# Side-chain substitutions in a minibinder against gluconokinase

Our target is gluconokinase from Agreia bicolorata.

Target sequence: MSSRVDAERGAAETPPPVIVVMGVAGSGKTTVATILANTYRADFIDAQDLHTPSNRRRLSQGIALTDHDREPWIAAVSERIGSGTRASRPLVIACSALKRTYRDRLRESGPAVFVHLVGERWQIVDRLGPVTQQRLLAPLLESQFAALEPLADDEEGFAVRVTAPVSEVVSEVVRRLAETPVPMKSKRITL

Starting minibinder: SELERRIERLARAMFREFKELQAPFDAKNGLPPSEYSREERENYLRPFGRKAERLLDILEAARQ

Computed backbone of the complex, before any changes:
Amino acid sequence: MSSRVDAERGAAETPPPVIVVMGVAGSGKTTVATILANTYRADFIDAQDLHTPSNRRRLSQGIALTDHDREPWIAAVSERIGSGTRASRPLVIACSALKRTYRDRLRESGPAVFVHLVGERWQIVDRLGPVTQQRLLAPLLESQFAALEPLADDEEGFAVRVTAPVSEVVSEVVRRLAETPVPMKSKRITL
Amino acid sequence: SELERRIERLARAMFREFKELQAPFDAKNGLPPSEYSREERENYLRPFGRKAERLLDILEAARQ
Repeated sequence: MSSRVDAERGAAETPPPVIVVMGVAGSGKTTVATILANTYRADFIDAQDLHTPSNRRRLSQGIALTDHDREPWIAAVSERIGSGTRASRPLVIACSALKRTYRDRLRESGPAVFVHLVGERWQIVDRLGPVTQQRLLAPLLESQFAALEPLADDEEGFAVRVTAPVSEVVSEVVRRLAETPVPMKSKRITL
Repeated sequence: SELERRIERLARAMFREFKELQAPFDAKNGLPPSEYSREERENYLRPFGRKAERLLDILEAARQ
């Protein structure tokens, strides 16, 4: 028997210090991120929890946020990435991170690998819940699809289609993370 | 309150679903079954509680 059951789960593969699970609402970010965090024995943060009360109210009413509305949110997520880079445990963040400029801001706080959960529009709409909730949230989802900028070739990260079952999606994410080099720019000066 | 009880029930359901999804991933990948200490359960129940609250806020808004 493995004498390091919890260590194997948390350290079987050395993950990047920060993993950002990104995508539009309904793509499964929280689900995939929590399974990844448990698998790697990492801390988990849902970036939705870092919105201002004003933004929270707008989102609950299906009102899309502007870039200006998102500024304090991006700053808060950036601070958590900076703290996570210095922590002893890896960090997995569920964060939409739809635009390149947001991702660049996040990377300024520390190296992060972005995992983009790509889903077909109809699948994502179905996951929003009852039809009345879908109707309320459709404009927000449409604004997220419009804002989405896929990961560029020069960005640390990769895309995974969220088809099903979830265990296969997470297995593919773990496999791809094992192939991704640990970012070397998060260096400590050791003399 | 009644709202707090709804939030707690939904969060527990989310945690149960999370465990149901984690188990087949562990099995498929040859990982030992996950066990959750009291601290680990709280580390998931707190963010699930916040997510549950957000979903209930959306449901209330949709009824307007």

Every structure and binding outcome here is a computational prediction, and none has been measured.

## Round 1: L21F and L55A

We begin with a leucine in each binder helix. L21, in the first, grazes the target's T31, I35 and V166, while L55, in the second, just reaches its Q133.

Together, L21F and L55A are predicted to impair binding severely, and we keep the starting design. The variant has no reliable placement on the target. Perhaps a rigid ring is too bulky at position 21, but we cannot separate the two substitutions.

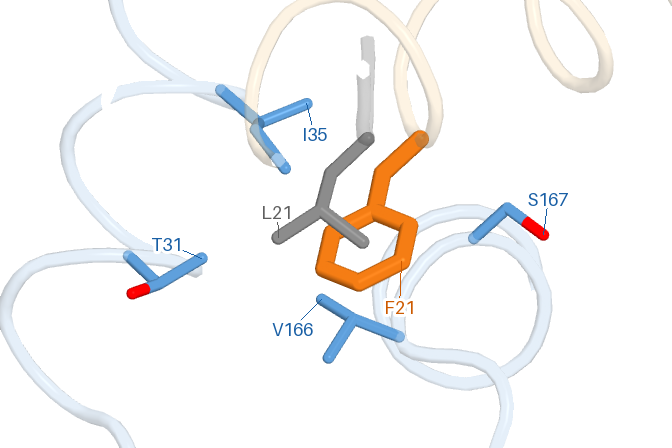
L21F beside target T31, I35, V166 and S167, with the old side chain gray, the new one orange and target residues blue. These views use one predicted model apiece and draw its polar contacts as dashes; some don't hold up in repeat predictions, and the text doesn't count them.

## Round 2: F25M and K51A

Binder F25 lies across a patch formed by the target's I35, T39, S167, V170, S171 and V174. Binder K51 rests against target T30.

The prediction is a large loss of binding, so both substitutions are dropped. Again the binder's position is uncertain. Flexible methionine may be a poor substitute for a broad, flat ring, though shortening K51 could also matter.

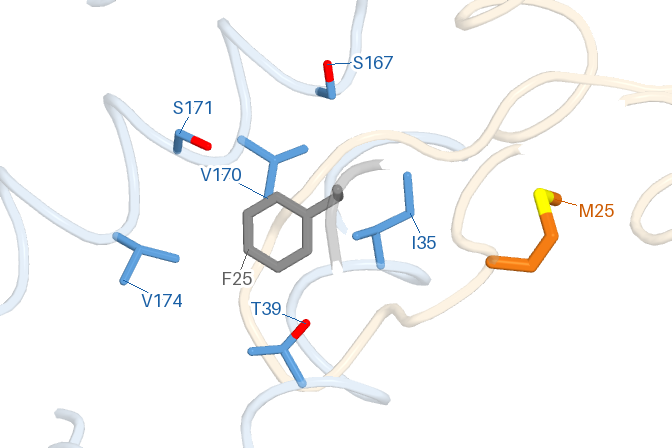
F25M, overlaid on the earlier design's pose, with target I35, T39, S167, V170, S171 and V174.

## Round 3: L59E

Now a single substitution, late in the binder's second helix, where L59 only brushes target Q133.

L59E is predicted to improve binding and enters the running best. The glutamate's touch on Q133 is just as light, but binder A62 now settles against that residue. A charged side chain may suit this apparently exposed position better than leucine, although the contacts explain little.

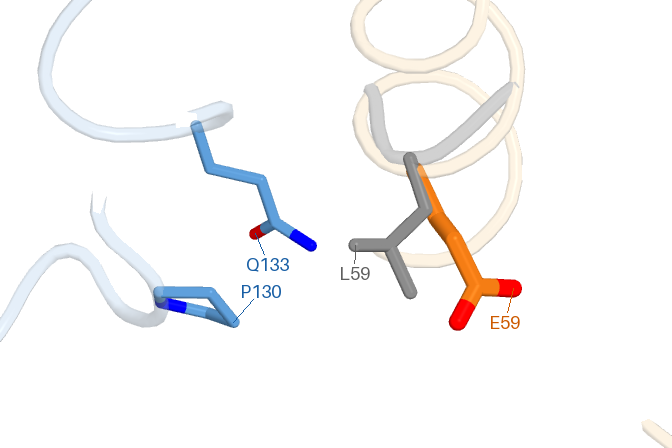
L59E with target P130 and Q133.

## Round 4: F25L and D26E

Here we change neighbors in the first helix. Binder F25 covers the patch around target I35 and V170, and D26 forms a salt bridge with target R4.

This pair is predicted to impair binding heavily, and the running best stands. No dependable complex emerges. Since glutamate keeps the charge while leucine gives up the ring, we might suspect F25L, but this round cannot settle it.

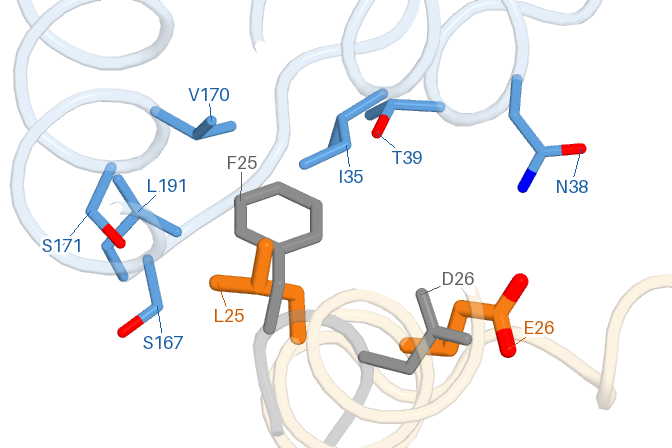
F25L and D26E with target I35, N38, T39, S167, V170, S171 and L191.

## Round 5: E20S and K28E

Staying in that helix, binder E20 has no lasting contact with the target, and K28 skims the target's E168 and S171.

Predicted binding improves, and we carry both substitutions forward. S20 remains unengaged, but E28 hydrogen-bonds to target S167, and binder K51 gains a hydrogen bond to target T30. A carboxylate is a good acceptor for a serine hydroxyl, so E28 offers a plausible explanation, though the credit belongs to the pair.

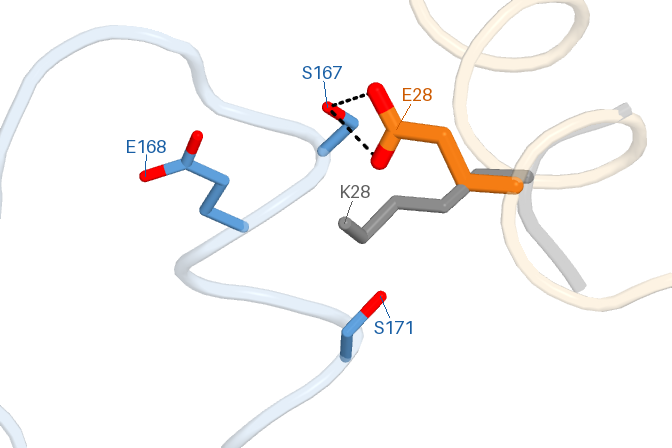
K28E with target S167, E168 and S171.

## Round 6: S34N and R50M

In the binder's loop, S34 hydrogen-bonds to target N38. In its second helix, R50 lies against target D49 and forms a salt bridge with it.

The two substitutions are predicted to impair binding sharply, and neither stays. N34 keeps the bond to N38 and also contacts and hydrogen-bonds to target R188. M50 still touches D49, but the salt bridge is gone, as is binder K51's bond to target T30. Leaving an aspartate without its positive partner probably costs more than the loop gains.

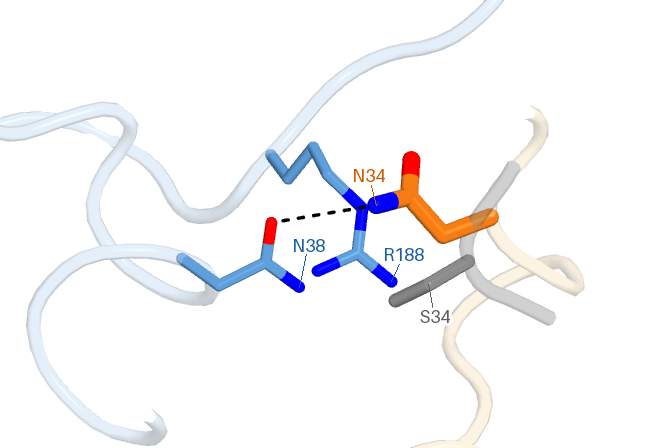
S34N with target N38 and R188.

## Round 7: F18L and R50G

Binder F18 sits against the target's T34, I35 and N38, and R50 is paired with target D49.

Binding is predicted to suffer greatly, so we discard the variant. L18 keeps T34 and I35 but misses N38, and G50 hardly reaches D49. Binder K51 trades its hydrogen bond to target T30 for simple contact, while binder Y44 gains contact with N38. The smaller side chain at 18, the missing salt bridge and glycine's tendency to loosen helices could all contribute.

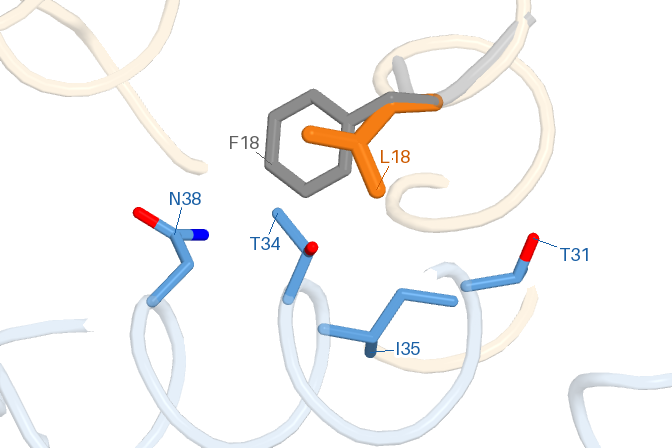
F18L with target T31, T34, I35 and N38.

## Round 8: P32A and R54K

P32, in the binder's loop, leans on target R9. Binder R54 forms salt bridges with the target's D46 and D49 and also touches its Q48 and R56.

We get a steep drop in predicted binding, and the running best is unchanged. A32 lets go of the target. K54 keeps the salt bridges but loses Q48 and R56. Binder F48 leaves target T34, though binder Y44 gains contact with target N38. Arginine's broad tip may offer something beyond charge, or the loop may need proline's stiffness.

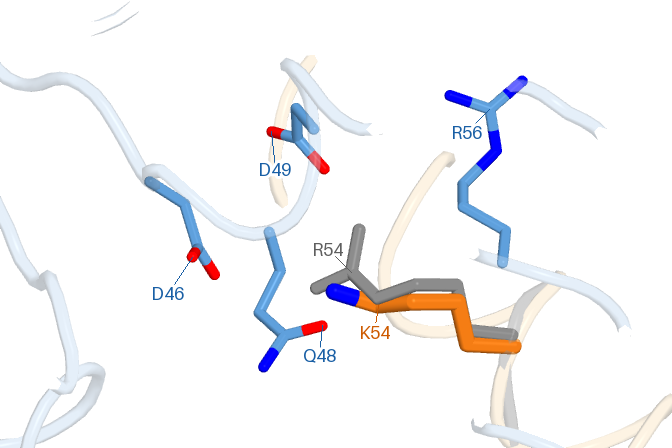
R54K with target D46, Q48, D49 and R56.

## Round 9: Q22Y

Back in the first helix, binder Q22 hydrogen-bonds to the target's N38 and T39 while nestling against N38.

On its own, Q22Y is predicted to impair binding drastically, and we keep glutamine. The variant cannot be placed with confidence. Glutamine's amide both donates and accepts hydrogen bonds, and tyrosine probably cannot reproduce that geometry in the same space.

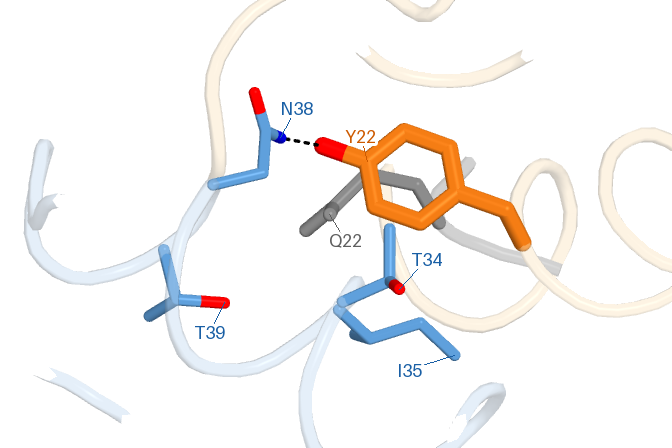
Q22Y with target T34, I35, N38 and T39.

## Round 10: P24A and L55E

Binder P24, within the first helix, makes glancing contact with target S167. L55, in the second, has no persistent target partner.

These substitutions are predicted to improve binding, and both join the running best. A24 still only grazes S167, E55 stays unengaged, and binder K51 goes from hydrogen-bonding with target T30 to resting against it. The contacts do not explain the gain. Removing a proline may steady the helix, and glutamate may suit an exposed site.

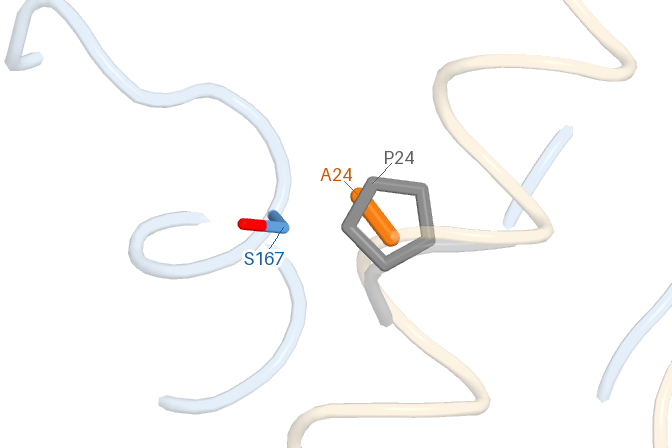
P24A with target S167.

## Round 11: F25V and D26G

In the running best, binder F25 covers its usual patch and also reaches target I189, while D26 forms a salt bridge with target R188.

The predicted damage to binding is large, and we move on without either substitution. V25 retains only the target's I35, S167 and V170, and G26 disengages. Binder Y44 loses its hydrogen bond to the backbone of target N38. New contacts from binder L21 to target I35 and binder E28 to target S171 apparently cannot compensate. Valine is probably too short, and neither new residue favors a helix.

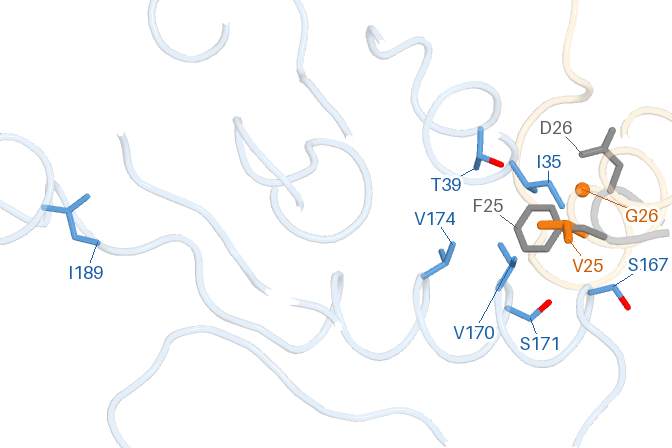
F25V and D26G with target I35, T39, S167, V170, S171, V174 and I189.

## Round 12: F25L

Now we change only binder F25, whose contacts include the target's I35, V170, V174 and I189.

Leucine is predicted to impair binding, so phenylalanine stays. L25 holds only target S171. Binder Q22 loses its close fit with target N38 and its bond to T39, and binder E28 loses its bond to target S167. Hydrophobicity alone seems insufficient: the ring probably also positions the helix for its neighbors' hydrogen bonds.

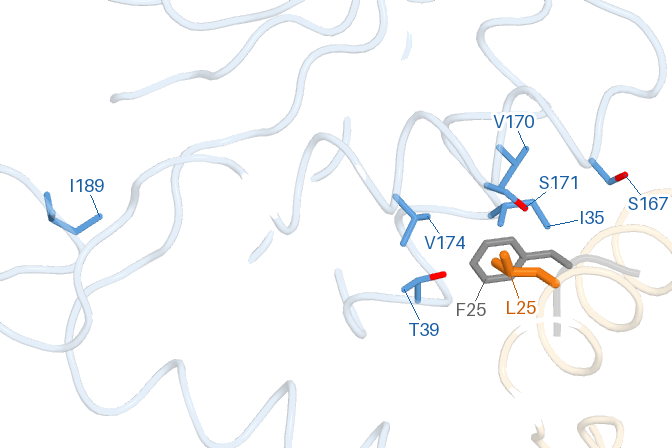
F25L with target I35, T39, S167, V170, S171, V174 and I189.

## Round 13: F25M and F48I

Next come two binder phenylalanines: F25, on the patch around target V170, and F48, against target T34.

Replacing both is predicted to impair binding profoundly, and both rings remain. M25 reaches only the target's I35, T39 and V170, and I48 loses its hold. Binder L21, E28 and E40 pick up contacts with target I35, S171 and R41, respectively. These apparently cannot replace the surface the rings covered, though each ring's share is unknown.

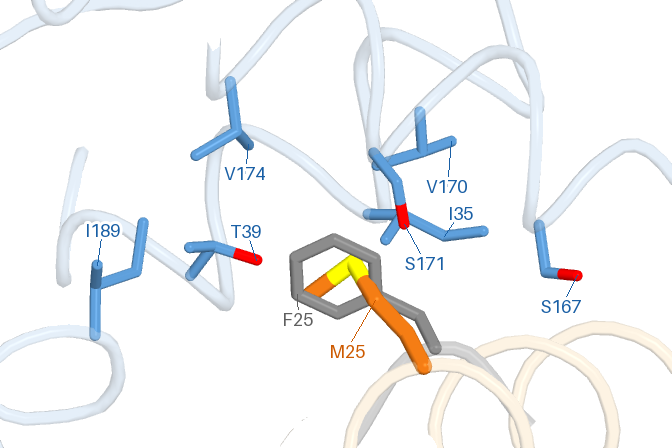
F25M with target I35, T39, S167, V170, S171, V174 and I189.

## Round 14: A24T

We return to binder A24, which lightly touches target S167.

A24T leaves predicted binding about the same, and the running best keeps alanine. Threonine fits more closely against S167, but extra contact at this edge seems to be worth little.

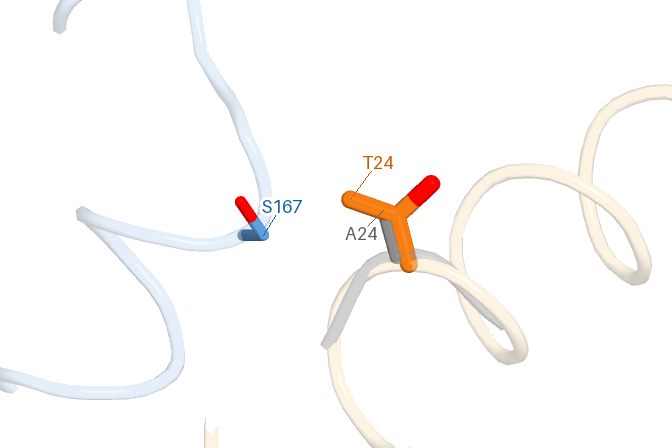
A24T with target S167.

## Round 15: D26E

This substitution lengthens binder D26, the salt-bridge partner of target R188, by one methylene.

Predicted binding is essentially unchanged, and aspartate stays. E26 gives up the bridge and just brushes target N38, while binder Q22 gains contact with target I35. The bridge therefore looks dispensable, which also fits F25L being the main problem in round 4.

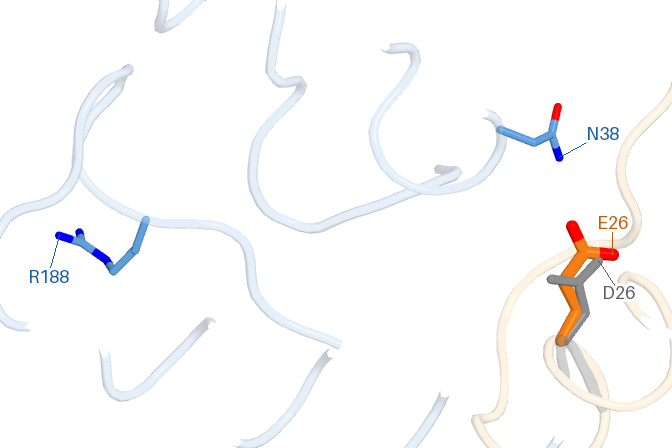
D26E with target N38 and R188.

## Round 16: Q22M and A24P

Binder Q22 hydrogen-bonds to the target's N38 and T39, and A24, which here reverts to proline, grazes target S167.

A major loss of binding is predicted, so neither is kept. M22 lies against target I35 and N38 without the hydrogen bonds, and P24 still skims S167. As with tyrosine, losing the amide is a likely cause, though the returning proline may add to the cost.

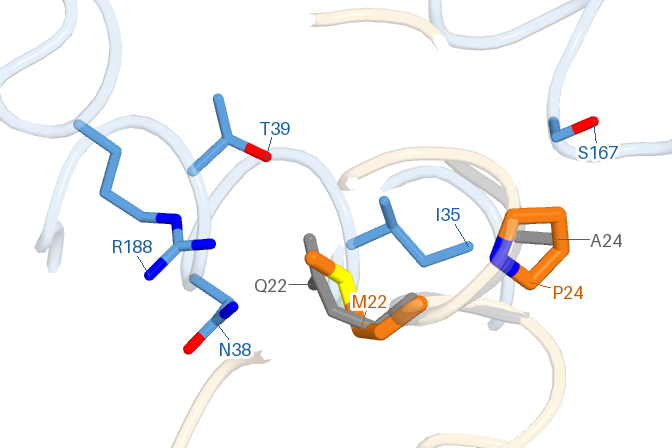
Q22M and A24P with target I35, N38, T39, S167 and R188.

## Round 17: F18Y and E53I

Binder F18 contacts the target's T34, I35 and N38, while binder E53 sits at the fringe of target R56.

The pair is predicted to impair binding, and we retain the running best. Y18, like leucine earlier, misses N38, and I53 disengages. Binder K51 leaves target T30, while binder Q22 gains target I35. The added hydroxyl may shift the ring, or removing a negative charge near R56 may matter.

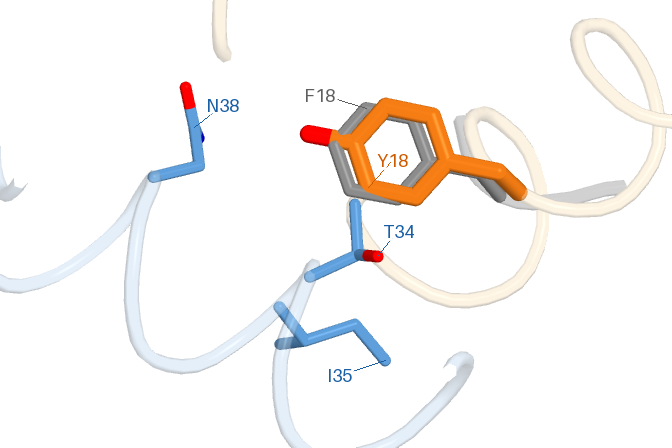
F18Y with target T34, I35 and N38.

## What this target wants from a binder

The best design comes from round 10 and carries E20S, P24A, K28E, L55E and L59E. It has a confidently modelled interface and is predicted to bind far better than the start.

Final sequence: SELERRIERLARAMFREFKSLQAAFDAENGLPPSEYSREERENYLRPFGRKAERELDIEEAARQ

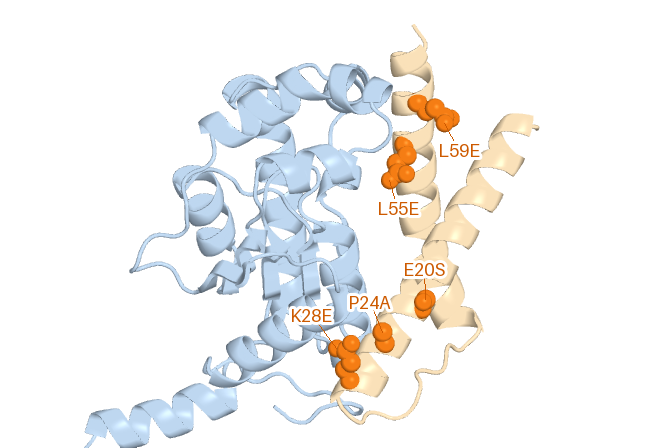
The whole final complex, with the target pale blue, the binder pale orange and side chains that differ from the start as orange spheres.

So what do the predictions favor? Most clearly, they favor phenylalanine at binder position 25, spanning the patch around target I35, V170 and V174, and glutamine at 22, hydrogen-bonding to target N38 and T39. Paired substitutions give less direct support for phenylalanines at binder 18 and 48, against target T34, and arginines at binder 50 and 54, facing the acidic site formed by target D46 and D49.

The predicted gains come at the margins: glutamate at binder 59 and, as parts of pairs, serine at 20, alanine at 24, glutamate at 55 and a glutamate at 28 that bonds to target S167. Binder positions 24 and 26 tolerate modest changes. The predictions argue against trading the central ring for an aliphatic side chain, replacing the amide at 22, or removing the positive charge opposite target D49.